# Fitting a minibinder to ribosomal protein uL6

How do you grip a surface that mixes small hydrophobic patches with long, charged side chains? This largely helical site on uL6, a protein of the bacterial large ribosomal subunit, offers leucine, isoleucine and alanine among lysines, arginines and a glutamate. A binder must cover the greasy parts while accommodating the charges.

Target sequence: MSRVGKQPISISHGVKVEFKQGVLTVSGPKGTLSRKIHPKILLDIGNHTIVVKIADSSKESRSLHGLTRTLIANMVEGVSNGFKKVLEISGLGFRVNQQMDTLVFNLGYSHPIEYRLPQGVTAQVEKMTKITLESHDKELLGIVAAKIRSFRSPEPYKGKGIRYLKEAIKMKAGKGAK

Starting binder, 76 residues: GKEEEEALFRELQRKLRKLEAYFGPKFGKLYELADKDPSEEIDRAIKNLSEEYYDEREEIAVDYFKKLDEIRRRNQ

The predicted pose of the binder on its target:
């Protein structure tokens, strides 16, 4: 029983789940996500739970089981509550402005950088220096945040550039010395 | 050109598959432990592993976009 009932992923209220032809679709207040599920993984969709099962006992299936559980849990969390990443711009004259779905960065280069946010990612710009990115898609959010940071990575000495504001995302115990 | 971009995309996909092969067994072991004997320590370990996985995935994506931008600049 315990191995068959491995920690079910709870389906949050307001979230709908469909699994058809190997594609898991999860819909909620923040958006909709779809993902192809590896053929060796079986999903048992209950009223309020998703159970991730192994099609066979192979080493590959056991490895995929854990990763798939994490990915599906993040899909449910994303469409329910969403994920955020916060970026901060430092440097004299460095700033960002938002024009609808486009961010326009002035980062000391000869020309501004215009970046159009992909569908599914939104931004709020505060004081022309703080960017709060939000998405129901954790993978897309991470890629977009990393792309934006790459426009002007922080200088080690003066700290000019774009950096993650990790305290706003998760790290309540303070900024790590990693 | 287009051939360079396609090769770069295939390299991206290969790196992502390698990343999944590295992390999959680690997730598998932790979830098996959590299912047999749940604890806050195991939950924390899963969260930490998940963050590590996504951090490495983001690094791969940044590297891909940098190289893609370089290819496109050379061909403009």
């Amino acid at each position: 029983m315990s191995r068959v009932g491995k920690q079910p992923i709870s389906i949050s209220h307001g979230v709908k789940v469909e699994f058809k032809q190997g594609v898991l679709t999860v819909s909620g207040p923040k958006g909709t996500l779809s993902r192809k599920i590896h053929p060796k993984i079986l999903l048992d969709i209950g009223n309020h739970t998703i159970v991730v099962k192994i099609a066979d006992s192979s080493k590959e299936s056991r490895s995929l089981h854990g990763l798939t559980r994490t990915l599906i849990a993040n899909m449910v969390e994303g469409v329910s509550n969403g994920f955020k990443k916060v970026l901060e711009i430092s440097g004299l004259g460095f700033r960002v402005n938002q024009q609808m779905d486009t961010l326009v960065f002035n980062l000391g280069y000869s020309h501004p950088i215009e970046y159009r946010l992909p569908q599914g990612v939104t931004a709020q710009v505060e004081k022309m220096t703080k960017i709060t990115l939000e998405s129901h898609d954790k993978e897309l959010l991470g890629i977009v945040a990393a792309k934006i940071r790459s426009f002007r990575s922080p200088e080690p000495y003066k700290g000019k550039g774009i950096r993650y504001l990790k305290e706003a995302i998760k790290m309540k115990a303070g900024k790590g010395a990693k | 050109g287009k051939e360079e971009e396609e090769a770069l995309f295939r390299e991206l996909q290969r790196k992502l598959r390698k990343l999944e092969a590295y992390f999959g067994p680690k997730f598998g072991k932790l979830y098996e432990l959590a299912d047999k004997d749940p604890s806050e320590e195991i939950d924390r370990a899963i969260k930490n592993l998940s963050e590590e996985y996504y951090d490495e995935r983001e690094e791969i994506a940044v590297d891909y976009f940098k190289k893609l931008d370089e290819i496109r600049r050379r061909n403009q």

Every structure and binding verdict here comes from computation, not experiment. Each trial modifies the incumbent, the best design so far. Substituted residues belong to the binder, and the partners they touch belong to the target.

## Trial 1: alanine 61 to threonine

Ala61, in the binder's second helix, has no steady partner. What does a slightly larger side chain do?

Result: The ranking is unchanged. Thr61 packs against Ala146, apparently too modest a gain to matter.

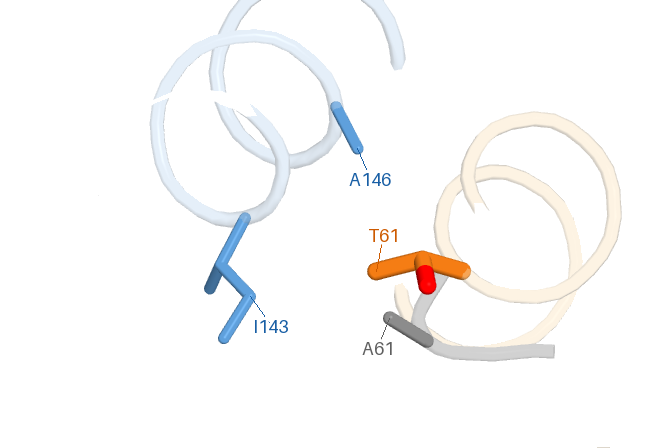
Alanine 61 to threonine near Ile143 and Ala146, with the old side chain gray, the new orange and target residues blue. Each close-up shows one of several predicted models, with close polar atoms joined by dashes; a bond that most other predictions lack is treated as absent in the text.

## Trial 2: lysine 47 to arginine, glutamate 58 to asparagine

In the second helix, Lys47 has no stable contact, while Glu58 pairs with Lys85 and rests on Gly142. How does changing both play out?

Result: Predicted affinity holds level. The pose shifts, Arg47 finds no partner, and Asn58 keeps Gly142 but loses the salt bridge. Neither substitution is kept.

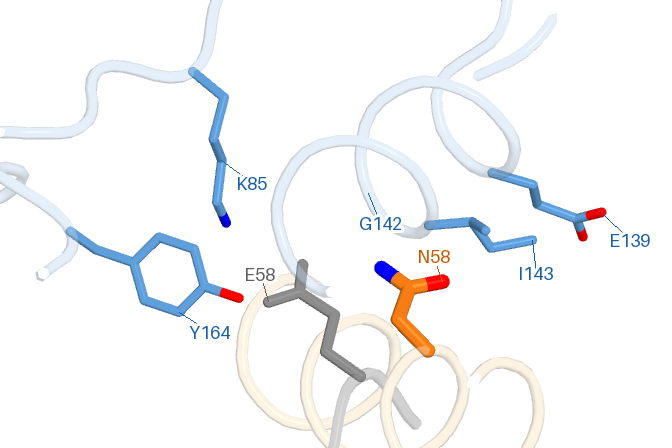
Glutamate 58 to asparagine, with target Lys85, Gly142 and Tyr164.

## Trial 3: tyrosine 31 to isoleucine, lysine 66 to tryptophan

Tyr31, in the first helix, lies against Gly66 and Arg69 and hydrogen-bonds to Thr70. The binder's Lys66 grazes Ser150. Do hydrophobic replacements suit them?

Result: The pair ranks worse. No reliable binding pose emerges, and neither substitution can be singled out.

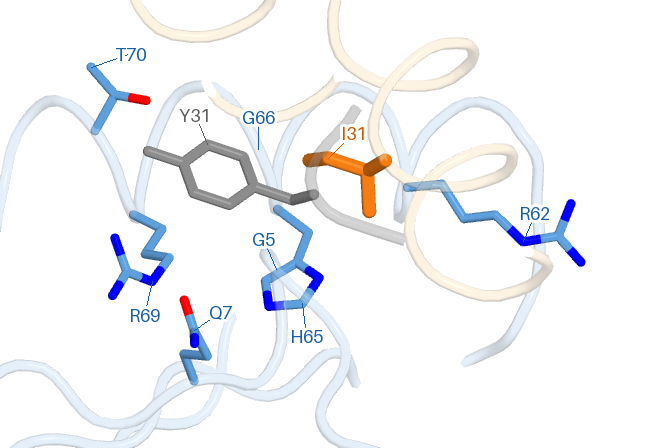
Tyrosine 31 to isoleucine, with target Gly66, Arg69 and Thr70.

## Trial 4: aspartate 43 to asparagine

Asp43, in the second helix, only brushes Gln7. Does its charge matter?

Result: The design ranks about the same. Asn43 has no steady contact, and the binder's Asp35 loses its salt bridge to Arg69, seemingly at little cost.

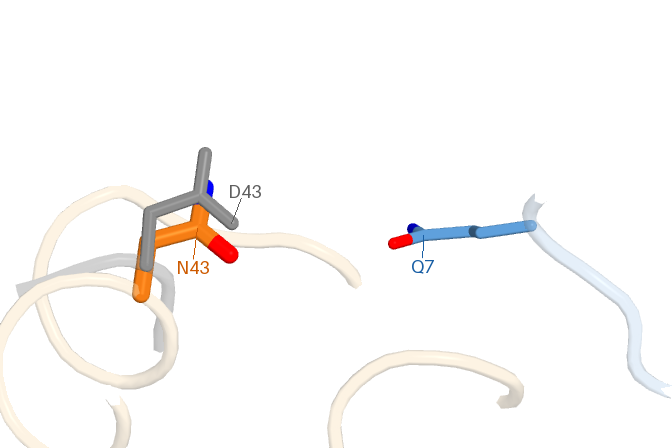
Aspartate 43 to asparagine, with target Gln7.

## Trial 5: phenylalanine 27 to tyrosine, tyrosine 54 to phenylalanine

Phe27, in the first helix, covers Gly66, Leu67 and Thr70. Tyr54, in the second, hydrogen-bonds to Asn74 and packs against it, Lys138 and Glu139. Can a hydroxyl move between these rings?

Result: The swap is predicted to diminish binding, and the pose becomes uncertain. Burying a hydroxyl at 27 or removing one at 54 could each be responsible.

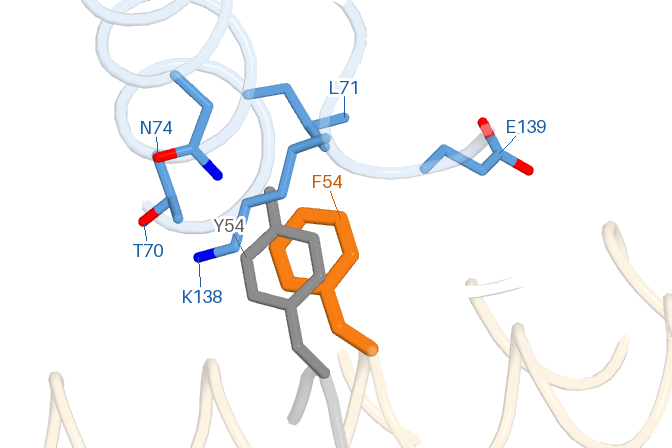
Tyrosine 54 to phenylalanine, with target Asn74, Lys138 and Glu139.

## Trial 6: arginine 57 to glutamine

Arg57, in the second helix, forms a salt bridge with Glu139. What happens with a neutral amide there?

Result: Predicted affinity rises sharply, making this the incumbent. Gln57 has no steady partner, but the pose shifts: the binder's Glu59 pairs with Arg149, and its Val62 packs against that same arginine. Removing a long cation may let the helix settle more comfortably on this lysine- and arginine-rich surface.

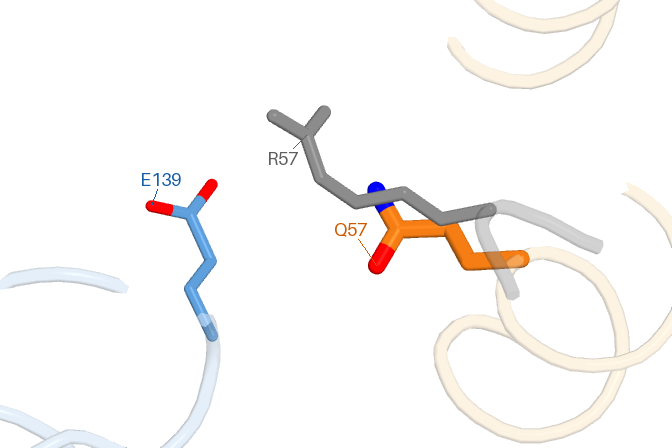
Arginine 57 to glutamine, with target Glu139.

## Trial 7: tyrosine 31 to aspartate

Tyr31 now touches Gly5 as well as Gly66, Arg69 and Thr70. Can a short acid take its place?

Result: The design ranks far worse. Asp31 keeps Gly5 and hydrogen-bonds to His65 and the Gly66 backbone, but leaves Arg69 and Thr70. Those bonds probably cannot repay the cost of pulling a charge out of water.

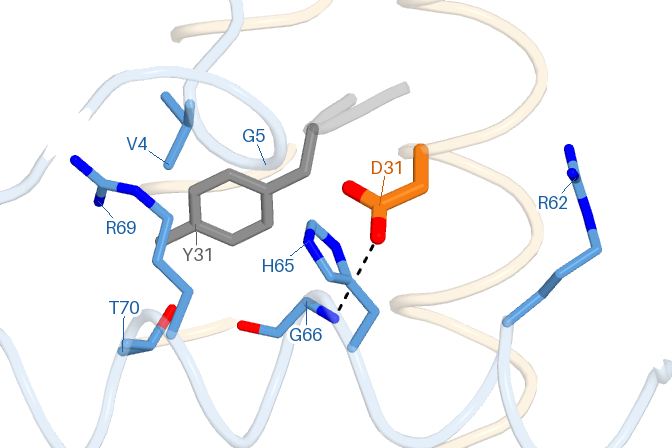
Tyrosine 31 to aspartate, with target His65, Gly66 and Arg69.

## Trial 8: glutamate 59 to phenylalanine, phenylalanine 65 to isoleucine

Along the second helix, Glu59 pairs with Arg149, and Phe65 covers Ile143, Ala146 and Lys147. How does relocating the ring fare?

Result: Predicted affinity falls steeply. In a shifted pose, Phe59 has no lasting contact and Ile65 scarcely reaches Ile143 and Lys147. Both the lost salt bridge and the thinner packing may contribute.

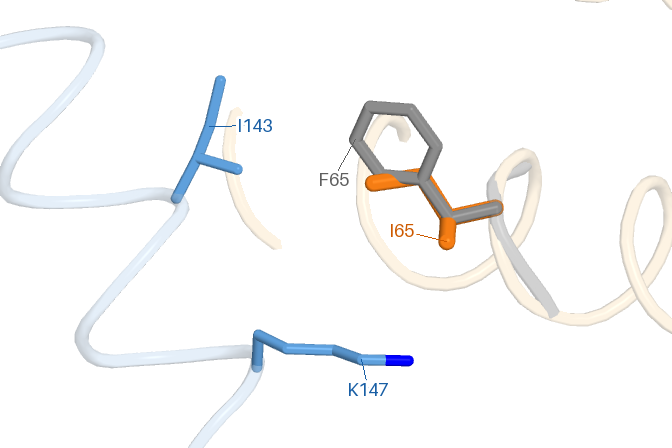
Phenylalanine 65 to isoleucine near target Ile143 and Lys147, with the old binder laid onto the new pose.

## Trial 9: glutamate 20 to phenylalanine

Glu20, in the first helix, just skims Ser63 and Leu67. Does an aromatic ring belong here?

Result: The design is predicted to bind much worse. Phe20 packs against Leu64 and Leu67, while the binder's Val62 loses Arg149. The local contacts do not explain so large a drop.

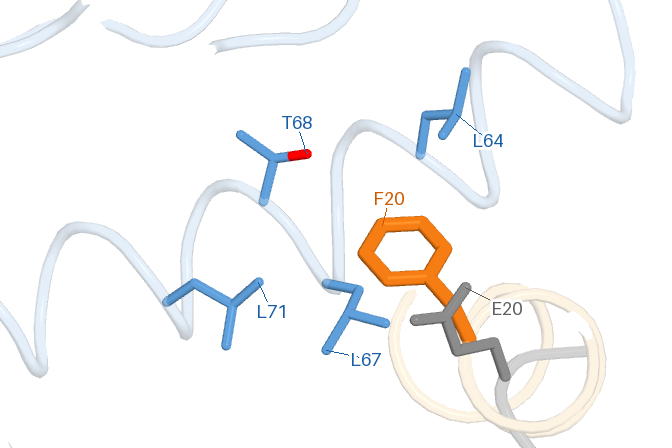
Glutamate 20 to phenylalanine, with target Leu64 and Leu67.

## Trial 10: glutamate 6 to alanine, glycine 24 to alanine

In the first helix, Glu6 has no steady partner and Gly24 lightly touches Ser63 and Leu67. What do alanines bring?

Result: The pair ranks better and is carried forward. Ala6 stays clear of the target, Ala24 packs on Ser63, and the binder's Glu58 gains a salt bridge to Arg149. The methyl at 24 may fill a gap, and alanine favors helices, but the two effects are not separated.

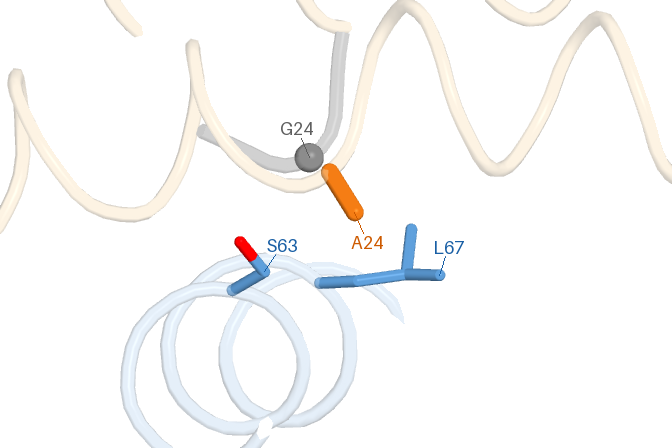
Glycine 24 to alanine, with target Ser63 and Leu67.

## Trial 11: tyrosine 31 to lysine

Tyr31 still sits on Gly66 and Arg69, bonded to Thr70. How does a positive charge compare?

Result: Predicted affinity falls. Lys31 trades those partners for His65, plausibly because a cation is unwelcome beside Arg69.

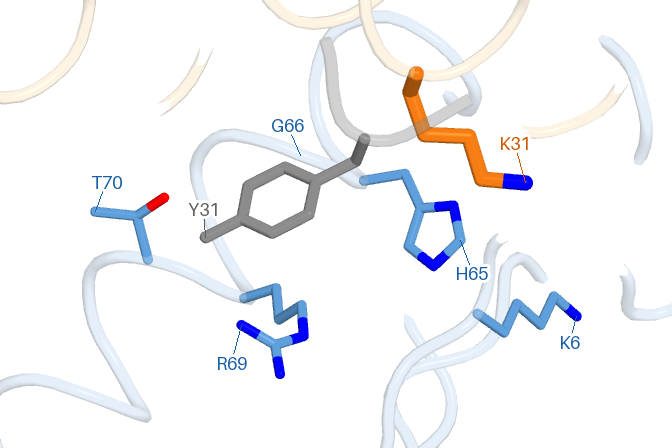
Tyrosine 31 to lysine, with target His65, Arg69 and Thr70.

## Trial 12: glutamate 59 to proline

Glu59 bridges to Arg149 from within the second helix. What does proline do there?

Result: It ranks far worse. Pro59 has no steady partner, and the binder's Glu58 and Val62 also lose Arg149. Besides removing the charge, proline lacks a backbone NH and probably distorts the helix.

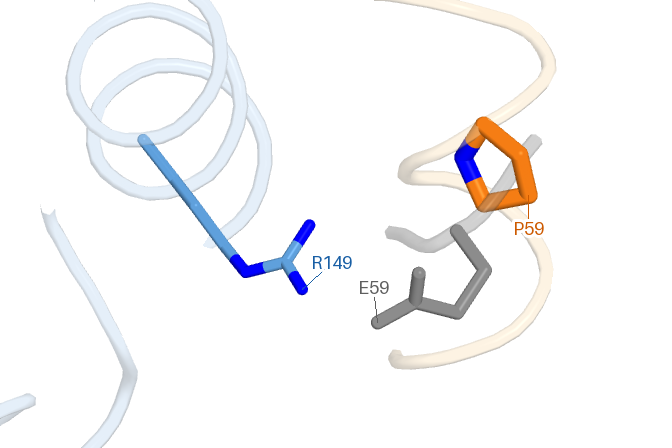
Glutamate 59 to proline, with target Arg149.

## Trial 13: glutamate 58 to lysine

Glu58 now pairs with Lys85 and Arg149, packs on Ala146 and Tyr164, and hydrogen-bonds to that tyrosine. What follows from reversing its charge?

Result: The reversal is predicted to diminish binding greatly. Lys58 touches Gly142 and still bonds to Tyr164, but the salt bridges vanish, including the one from the binder's Glu59. Since neutral asparagine was tolerated in an earlier pairing, repulsion may matter more than the missing acid.

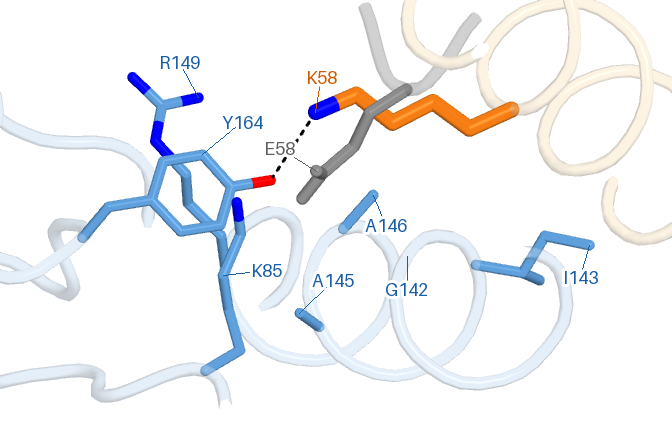
Glutamate 58 to lysine, with target Lys85, Arg149 and Tyr164.

## Trial 14: valine 62 to leucine

Val62, in the second helix, rests on Ala146, Arg149 and Ser150. Is there room for another carbon?

Result: Leucine is predicted to boost binding and joins the incumbent. It keeps the same partners, while the binder's Tyr54 gains packing on Asn74 and Glu139. Leucine's longer reach and stronger helix preference may improve the fit.

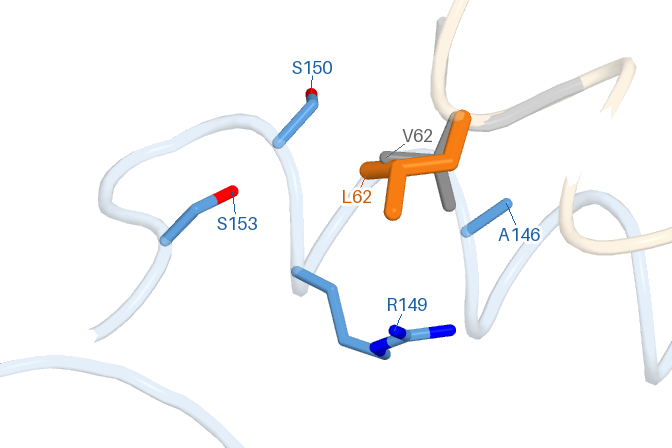
Valine 62 to leucine, with target Ala146, Arg149 and Ser150.

## Trial 15: tyrosine 54 to methionine

Tyr54 hydrogen-bonds to Asn74 and packs against it, Lys138 and Glu139. Can a flexible hydrophobic chain stand in?

Result: The design ranks worse. Met54 touches Lys85 and Lys138 but leaves Asn74 and Glu139. Like phenylalanine earlier, it lacks the hydroxyl, suggesting that the bond to Asn74 is useful.

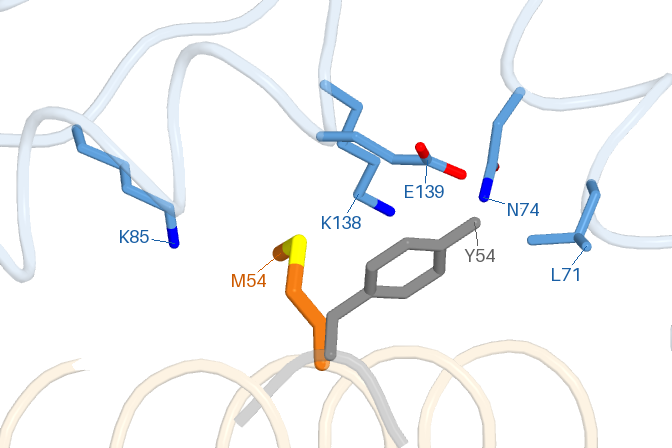
Tyrosine 54 to methionine, with target Asn74, Lys85 and Lys138.

## Trial 16: tyrosine 31 to threonine

Tyr31 retains Gly66, Arg69 and Thr70 as partners. What about a small, neutral, polar side chain?

Result: Predicted affinity is essentially unchanged, so tyrosine stays. Thr31 packs on His65 and Gly66 without bonding to Thr70. The ring thus looks dispensable, and charge is the likelier problem with aspartate and lysine.

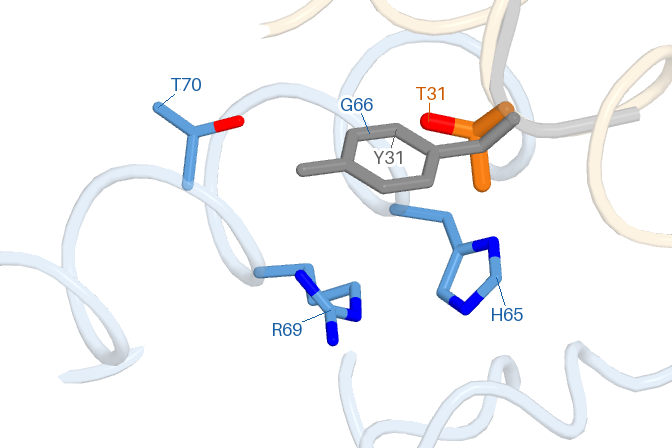
Tyrosine 31 to threonine, with target His65, Gly66 and Thr70.

## Trial 17: alanine 61 to tyrosine

Ala61 makes only glancing contact with Ala146. How does a large aromatic fare?

Result: The design is predicted to bind better and becomes the incumbent. Tyr61 packs on Ile143, and the binder's Gln57 now rests against Glu139. The ring likely covers hydrophobic surface that threonine was too short to reach.

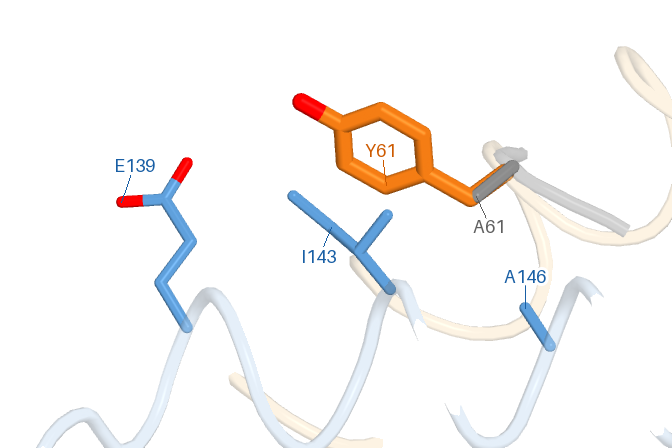
Alanine 61 to tyrosine, with target Glu139, Ile143 and Ala146.

## Trial 18: glutamate 52 to lysine

Glu52, in the second helix, has no steady partner. Does flipping its charge register?

Result: The ranking holds steady and the incumbent stands. Lys52 is equally unengaged, which probably explains the indifference.

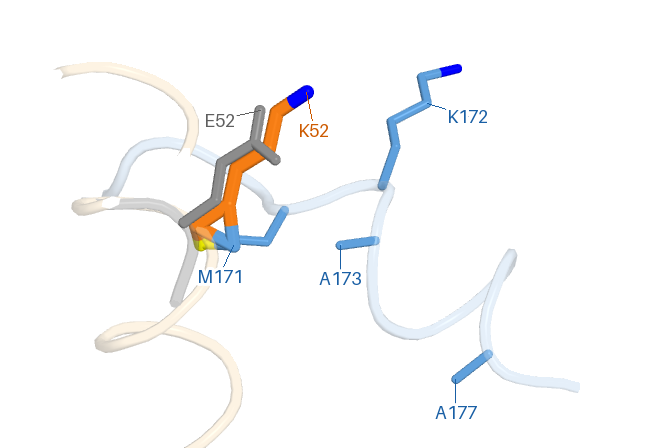
Glutamate 52 to lysine, with target Met171, Lys172 and Ala173.

## The final design

The overall best comes from trial 17 and carries Ala6, Ala24, Gln57, Tyr61 and Leu62. It ranks far better than the start, with a confidently predicted interface.

Final binder: GKEEEAALFRELQRKLRKLEAYFAPKFGKLYELADKDPSEEIDRAIKNLSEEYYDEQEEIYLDYFKKLDEIRRRNQ

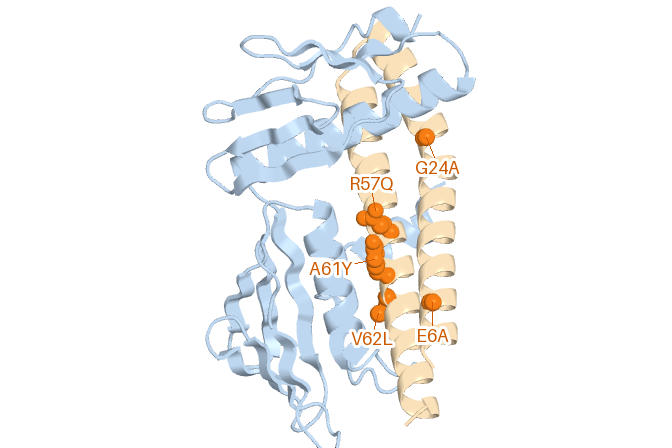
The final complex, with the target pale blue, the binder pale orange and side chains that differ from the start as orange spheres.

## What this target wants

The predictions favor hydrophobic cover along the binder's second helix: Tyr61 and Phe65 over the target's Ile143, and Leu62 over Ala146, Arg149 and Ser150. Beside these, they favor acids at binder positions 58 and 59, facing Lys85 and Arg149, a tyrosine at 54 bonded to Asn74, and neutral glutamine over arginine at 57.

On the first helix, the favored design sets Ala24 and Phe27 against the target's Leu67, with Phe27 also covering Gly66 and Thr70. Binder position 31 accepts tyrosine or threonine.

The predictions disfavor either charge at binder position 31, lysine at 58, proline at 59, methionine at 54 and phenylalanine at 20. An added contact need not help, and a salt bridge can be worth giving up if the whole helix then sits better.